# Nanobody mutations against a Colwellia PDZ domain-containing protein

The target was a PDZ domain-containing protein from unclassified Colwellia.

Target sequence: MQYRKKLVILLFVLFSVNSFAGDKKIKIGVTWDYTASGFFSPEVDELIVNKVIANSPAEKAGLKVGDKVLSLEGCNIPGCPASKVKGYLKSDSGTELHLVIENNKGVVENLMITVG

Starting nanobody, numbered sequentially along the chain: QVQLVESGGGSVQAGGSLRLSCAASGSTFSIVLMGWFRQAPGKEREGVAALLWSDGSTYYANSVKGRFTVSLDNAKNTVYLQMNSLKPEDTALYYCAAAVGIGFSPDSGNWYDYWGQGTQVTVSA

Predicted complex (target, then binder):
Amino acid sequence: MQYRKKLVILLFVLFSVNSFAGDKKIKIGVTWDYTASGFFSPEVDELIVNKVIANSPAEKAGLKVGDKVLSLEGCNIPGCPASKVKGYLKSDSGTELHLVIENNKGVVENLMITVG
Amino acid sequence: QVQLVESGGGSVQAGGSLRLSCAASGSTFSIVLMGWFRQAPGKEREGVAALLWSDGSTYYANSVKGRFTVSLDNAKNTVYLQMNSLKPEDTALYYCAAAVGIGFSPDSGNWYDYWGQGTQVTVSA
Repeated sequence: MQYRKKLVILLFVLFSVNSFAGDKKIKIGVTWDYTASGFFSPEVDELIVNKVIANSPAEKAGLKVGDKVLSLEGCNIPGCPASKVKGYLKSDSGTELHLVIENNKGVVENLMITVG
Repeated sequence: QVQLVESGGGSVQAGGSLRLSCAASGSTFSIVLMGWFRQAPGKEREGVAALLWSDGSTYYANSVKGRFTVSLDNAKNTVYLQMNSLKPEDTALYYCAAAVGIGFSPDSGNWYDYWGQGTQVTVSA
């Protein structure tokens, strides 16, 4: 059974410890619209950019609303296990995430997000 | 940041019923999917039933369709598994599990991020 869920990746606007006023880091800055198949071990069927947060690593990488992810770290979509997608999107700060996307004009692009 | 506690397990004769509970606490707003799993001695853990948090859609393993019902009490953040017409082959340790949204999950290799400790169900002939 396939289901569809809008997920908001809320990278916290972290209220820094008092000694770090002004330090806030958005890890990626995307909310995703996705479909997945399977209930016990799902695979991602589609992963589409729903929103891009201004001044985020995703915006700096050139990711746009409506971009369709075809591959994340070499894991092809459709078919990538949802657990792998989750793991990549939670990568540590400084990680270079490599995406292959199809934009809303059907053009395939390679993008790299440096996790904040 | 989600804690899950199962209860309601026990021993019952074949044909009987049990109701399992899974109380969720912590960052429950992040939950997308709740699942019930079971593991019998010497066997791999298998999925039993699942419930999509957003719209209440349910899915069942073929072996339990028509006998088991999963439901949600949103006010109590508690998922139930009603098990009717129990068979000896339903004997297992039953776990509830929660999958959180893609941006909220811990670093794990599984779709289900948080797991309870399990509750034993024993069905005698």

All structures and effects were computed, not measured by experiment.

## Design 1: Y112S

The binder's Y112, in CDR3, packed against target F39 and F40 and hydrogen-bonded to the F39 backbone. Once Y112S was introduced, the nanobody became a weaker binder in the prediction. It could not be placed reliably, perhaps because serine left no ring against the two phenylalanines.

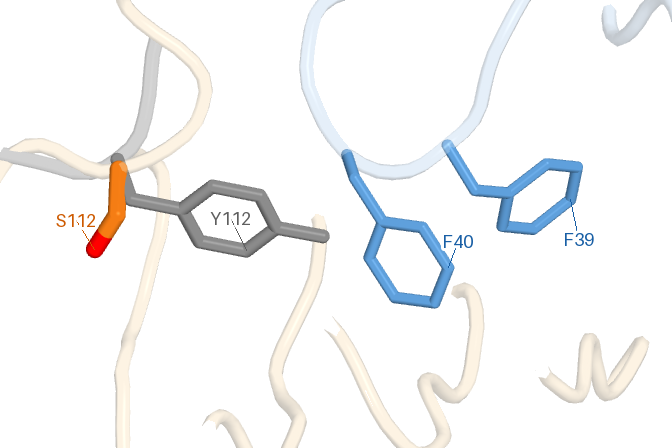
Y112S overlaid on the parent's pose by target F39 and F40, with the old side chain gray, the new one orange and target residues blue. The close-ups each come from a single predicted structure, whose polar contacts are dashed; some don't hold up in repeat predictions, and the text doesn't count them.

## Design 2: V100R/G109P/N110D

In CDR3, the V100 backbone hydrogen-bonded to target K86, while G109 and N110 grazed target S83. With these three mutations, predicted binding got worse. No dependable pose emerged. Arginine may have repelled K86, but its effect was not isolated.

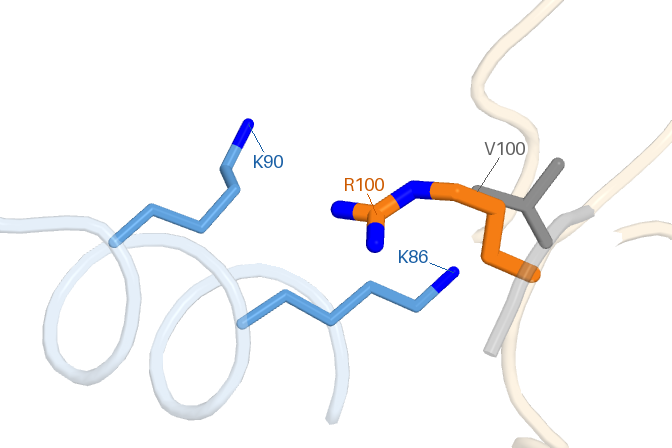
V100R overlaid on the parent's pose by target K86 and K90.

## Design 3: G101L

G101 in CDR3 brushed target L7 and K86. For the G101L variant, predicted affinity declined. The pose was uncertain; leucine may not have suited the loop's shape.

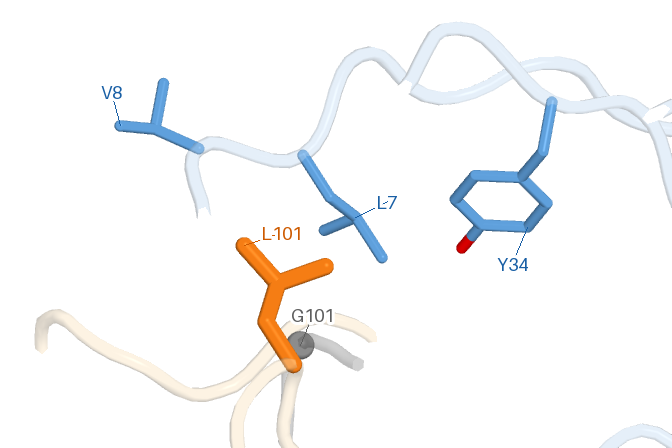
G101L overlaid on the parent's pose by target L7, V8 and Y34.

## Design 4: Y59V

Y59 in CDR2 lay against target F39 and F40. Carrying Y59V, the nanobody was predicted to bind more weakly than the parent. Its placement was unreliable, possibly because short, branched valine could not replace a flat ring.

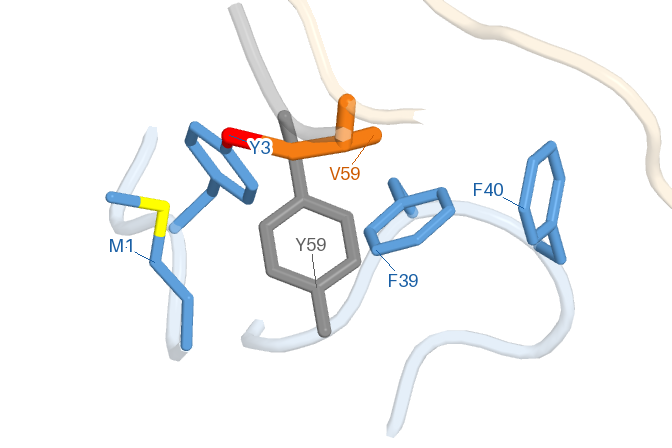
Y59V near target M1, Y3, F39 and F40.

## Design 5: L33H/Y59H/N110T

L33 in CDR1 packed on target F39, Y59 on F39 and F40, and N110 skimmed target S83. Once all three were replaced, the nanobody became a tighter binder in the model, and the new parent. Both histidines preserved the packing, T110 grazed target S83 and K86, and the binder's I102 lost target L7. Histidine rings plausibly suited the aromatic patch, but no single mutation could be credited.

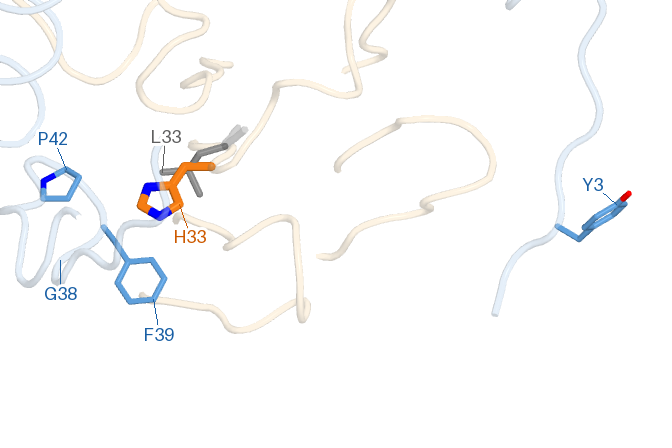
L33H near target Y3, G38, F39 and P42.

## Design 6: S105P

S105 in CDR3 rested on target K86, and its backbone hydrogen-bonded to target K90. With S105P, predicted binding got better, and the mutation was carried forward. P105 made no lasting contact, so the gain may have come from stiffening the loop.

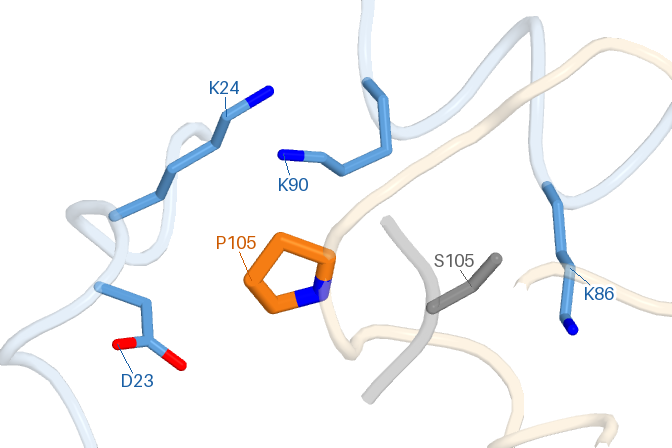
S105P near target D23, K24, K86 and K90.

## Design 7: V100E/I102E/Y112P

V100 held its backbone bond to target K86, I102 packed on target Y34, V85 and K86, and Y112 engaged target F39 and F40. For this variant, predicted affinity declined sharply. No credible pose remained. Placing charge on a largely hydrophobic surface and removing the ring at 112 could both have contributed.

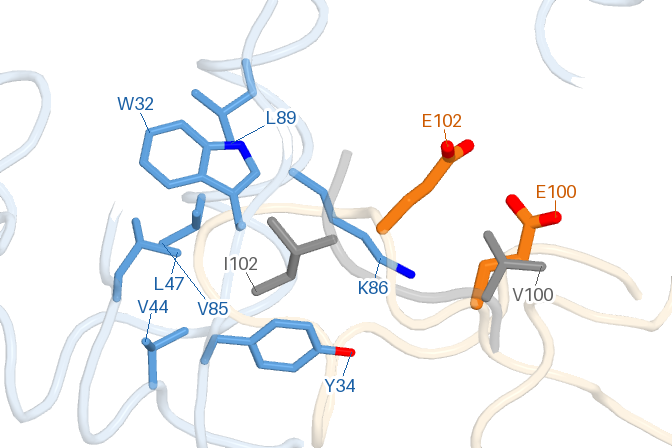
I102E and V100E overlaid on the parent's pose by target W32, Y34, V44, L47, V85, K86 and L89.

## Design 8: L51K

L51 in CDR2 made only glancing contact with target F39. Carrying L51K, the nanobody was predicted to bind much like the parent, which was retained. K51 had no stable contact. The binder's L52 gained packing on F39 while Y112 lost it, possibly an even trade.

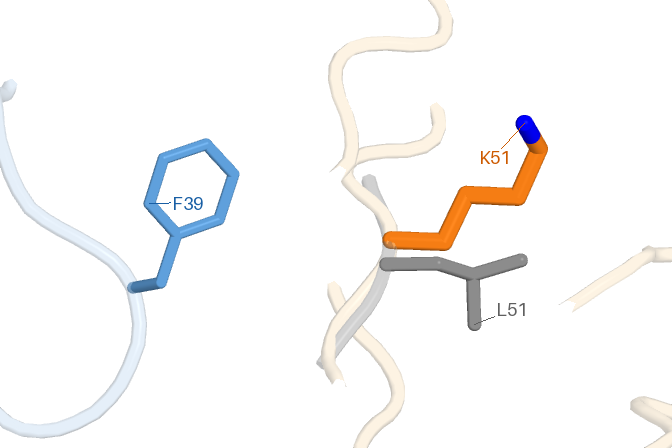
L51K near target F39.

## Design 9: I102F

I102 in CDR3 sat against target Y34, V85 and K86. Once I102F was introduced, modelled binding was neither tighter nor weaker, so the parent stayed. F102 additionally reached target V44, L47, A82 and L89, and the binder's H33 hydrogen-bonded to target Y3. The hydrophobic site apparently accepted a larger residue without rewarding it.

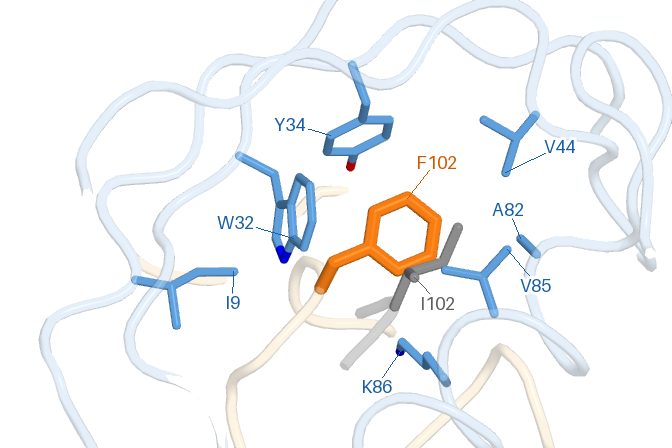
I102F near target I9, W32, Y34, V44, A82, V85 and K86.

## Design 10: D113W

D113 in CDR3 formed a salt bridge with target K86. With D113W, predicted binding got much worse. The nanobody had no trustworthy placement, likely because tryptophan removed the charge pairing and added bulk.

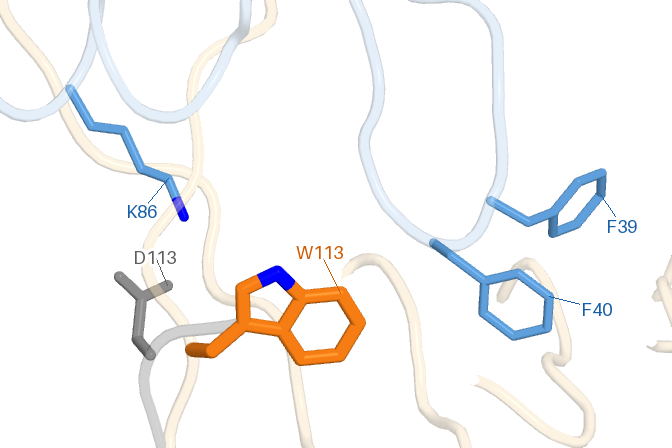
D113W overlaid on the parent's pose by target F39, F40 and K86.

## Design 11: G103S/P105M/Y112R

In CDR3, G103 and P105 had no persistent target contacts, whereas Y112 engaged target F39 and F40. For this variant, predicted affinity fell steeply. The pose was unresolved. Loss of the ring at 112 and altered loop geometry were both plausible causes.

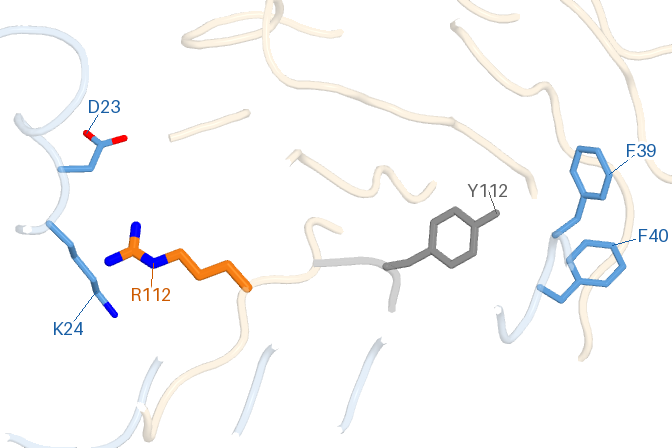
Y112R overlaid on the parent's pose by target D23, K24, F39 and F40.

## Design 12: G109L

G109 in CDR3 lightly touched target S83. Carrying G109L, the nanobody was a weaker predicted binder than the parent. L109 only grazed target S83 and G87, which did not explain the decline; the loop may have needed glycine's flexibility.

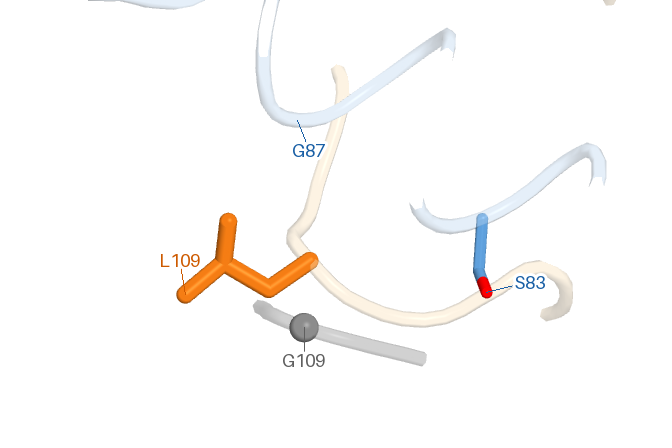
G109L near target S83 and G87.

## Design 13: L52R

L52 in CDR2 just brushed target F39. Once L52R was introduced, the nanobody became a tighter predicted binder and replaced the parent. R52 packed on F39, so its long side chain probably helped by lying against the ring. No salt bridge appeared.

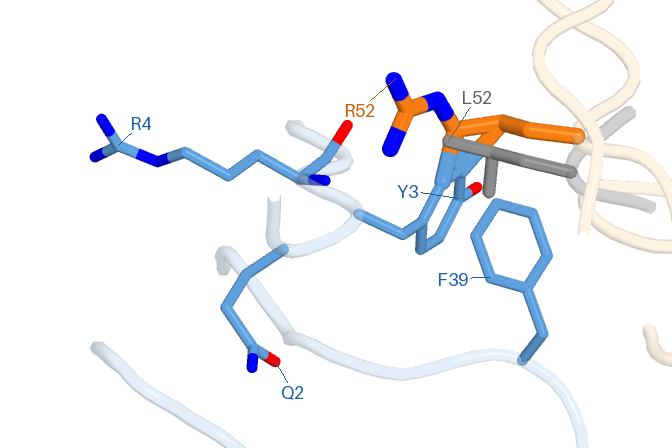
L52R near target Q2, Y3, R4 and F39.

## Design 14: G101P

G101 now grazed target Y34 and K86. With G101P, modelled binding got better, and this design became the parent. P101 and the binder's W111 both gained packing on Y34, although I102 lost a backbone hydrogen bond to it. Compact proline may have fixed the loop against the tyrosine in a way leucine could not.

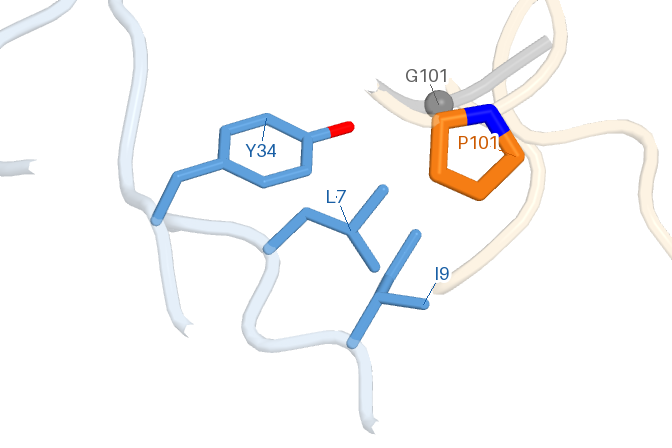
G101P near target L7, I9 and Y34.

## Design 15: H33Y/P101F/S108G

H33 skimmed target G38, F39 and P42, P101 packed on target Y34, and S108 in CDR3 brushed target K90. For this variant, predicted affinity declined greatly, and the pose shifted. Y33 bonded to the G38 backbone and packed on F39 and P42, F101 kept Y34, and the binder's P105 reached K90. However, I102 lost its packing on target Y34, V85 and K86. That loss probably outweighed the gains, though no one mutation could be blamed.

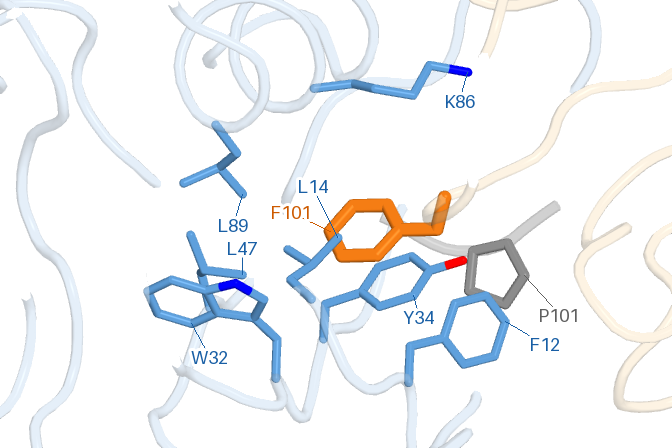
P101F near target F12, L14, W32, Y34, L47, K86 and L89.

## Design 16: L51V/S57Y/F104P

L51 and S57 in CDR2 grazed target F39, and F104 in CDR3 had no consistent contact. Carrying these mutations, the nanobody was predicted to bind far more weakly than the parent. Y57 packed on F39 while R52 lost it, and V51 and P104 made no steady contact. This exchange hardly explained so large a drop; proline may have distorted CDR3.

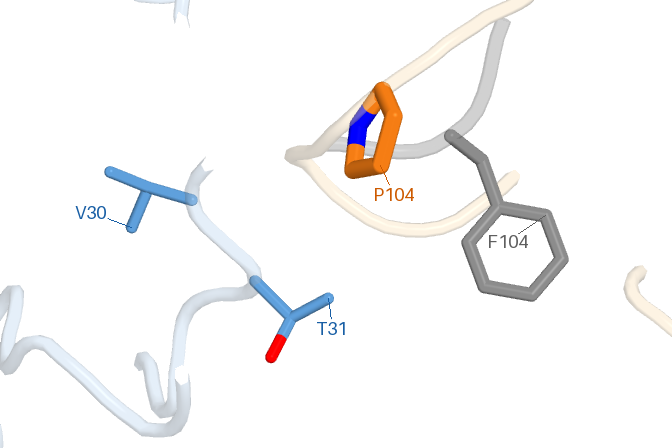
F104P near target V30 and T31, with the parent overlaid on the new pose.

## Design 17: Y112H

Y112 still packed on target F39 and F40 and bonded to the F39 backbone. Once Y112H was introduced, predicted binding was essentially unchanged, and the parent was kept. H112 only grazed F40, but the binder's W111 gained packing and a backbone hydrogen bond with target S83. Those gains may have compensated, with histidine's ring preserving the local shape better than serine had.

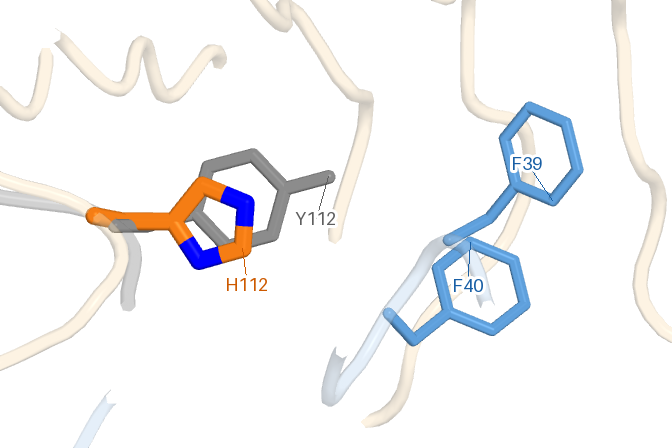
Y112H near target F39 and F40.

## Design 18: Y112D

The same tyrosine, seated against target F39 and F40, was changed to aspartate. With Y112D, predicted binding got far worse, and the pose moved. D112 packed on target S83 and formed a salt bridge with target K86. The binder's F104 gained backbone bonds to target W32 and Y34, and S108 one to Y34. Meanwhile R52, P101 and I102 lost packing on target F39, Y34 and V85, respectively. The new polar contacts apparently could not replace that packing.

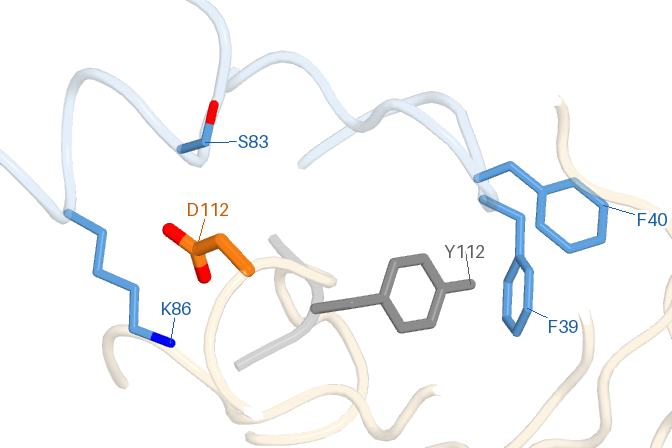
Y112D near target F39, F40, S83 and K86.

## What this target wants from a binder

The best overall was design 14, carrying L33H/L52R/Y59H/G101P/S105P/N110T. It had a confidently modelled interface and was predicted to bind far better than the starting nanobody.

Final sequence: QVQLVESGGGSVQAGGSLRLSCAASGSTFSIVHMGWFRQAPGKEREGVAALRWSDGSTHYANSVKGRFTVSLDNAKNTVYLQMNSLKPEDTALYYCAAAVPIGFPPDSGTWYDYWGQGTQVTVSA

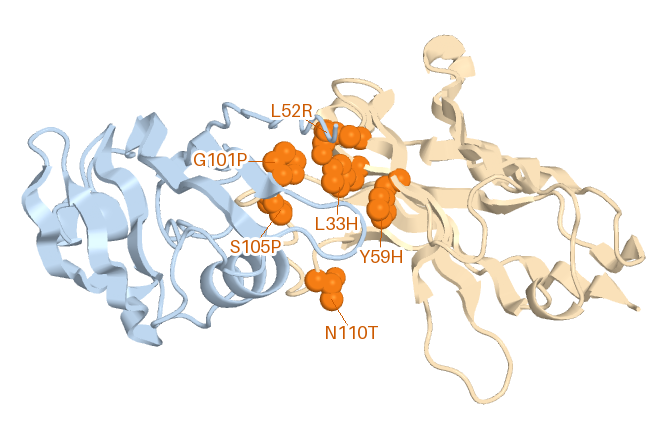
The final complex, with the target pale blue, the binder pale orange and the mutated side chains as orange spheres.

The predictions favored enclosing target F39 and F40 with the binder's framework F37, CDR2 A50, R52 and H59, and CDR3 Y112. Rings suited positions 59 and 112, and arginine improved on leucine at 52.

Around target Y34 and the helix bearing V85 and K86, they favored proline at binder position 101 and a hydrophobic residue, isoleucine or phenylalanine, at 102. The binder's W111 covered target Y34, P42, A82 and K86. That lysine was also held by backbone hydrogen bonds with V100 and W111 and by a salt bridge with D113, which argued for keeping an acid there. Proline at 105 helped without steady contact.

The predictions disfavored serine or aspartate at 112, valine at 59, leucine at 101 or 109, and tryptophan at 113. Extra contacts alone did not ensure better predicted binding, especially when they came at the expense of packing on target F39, Y34 or V85.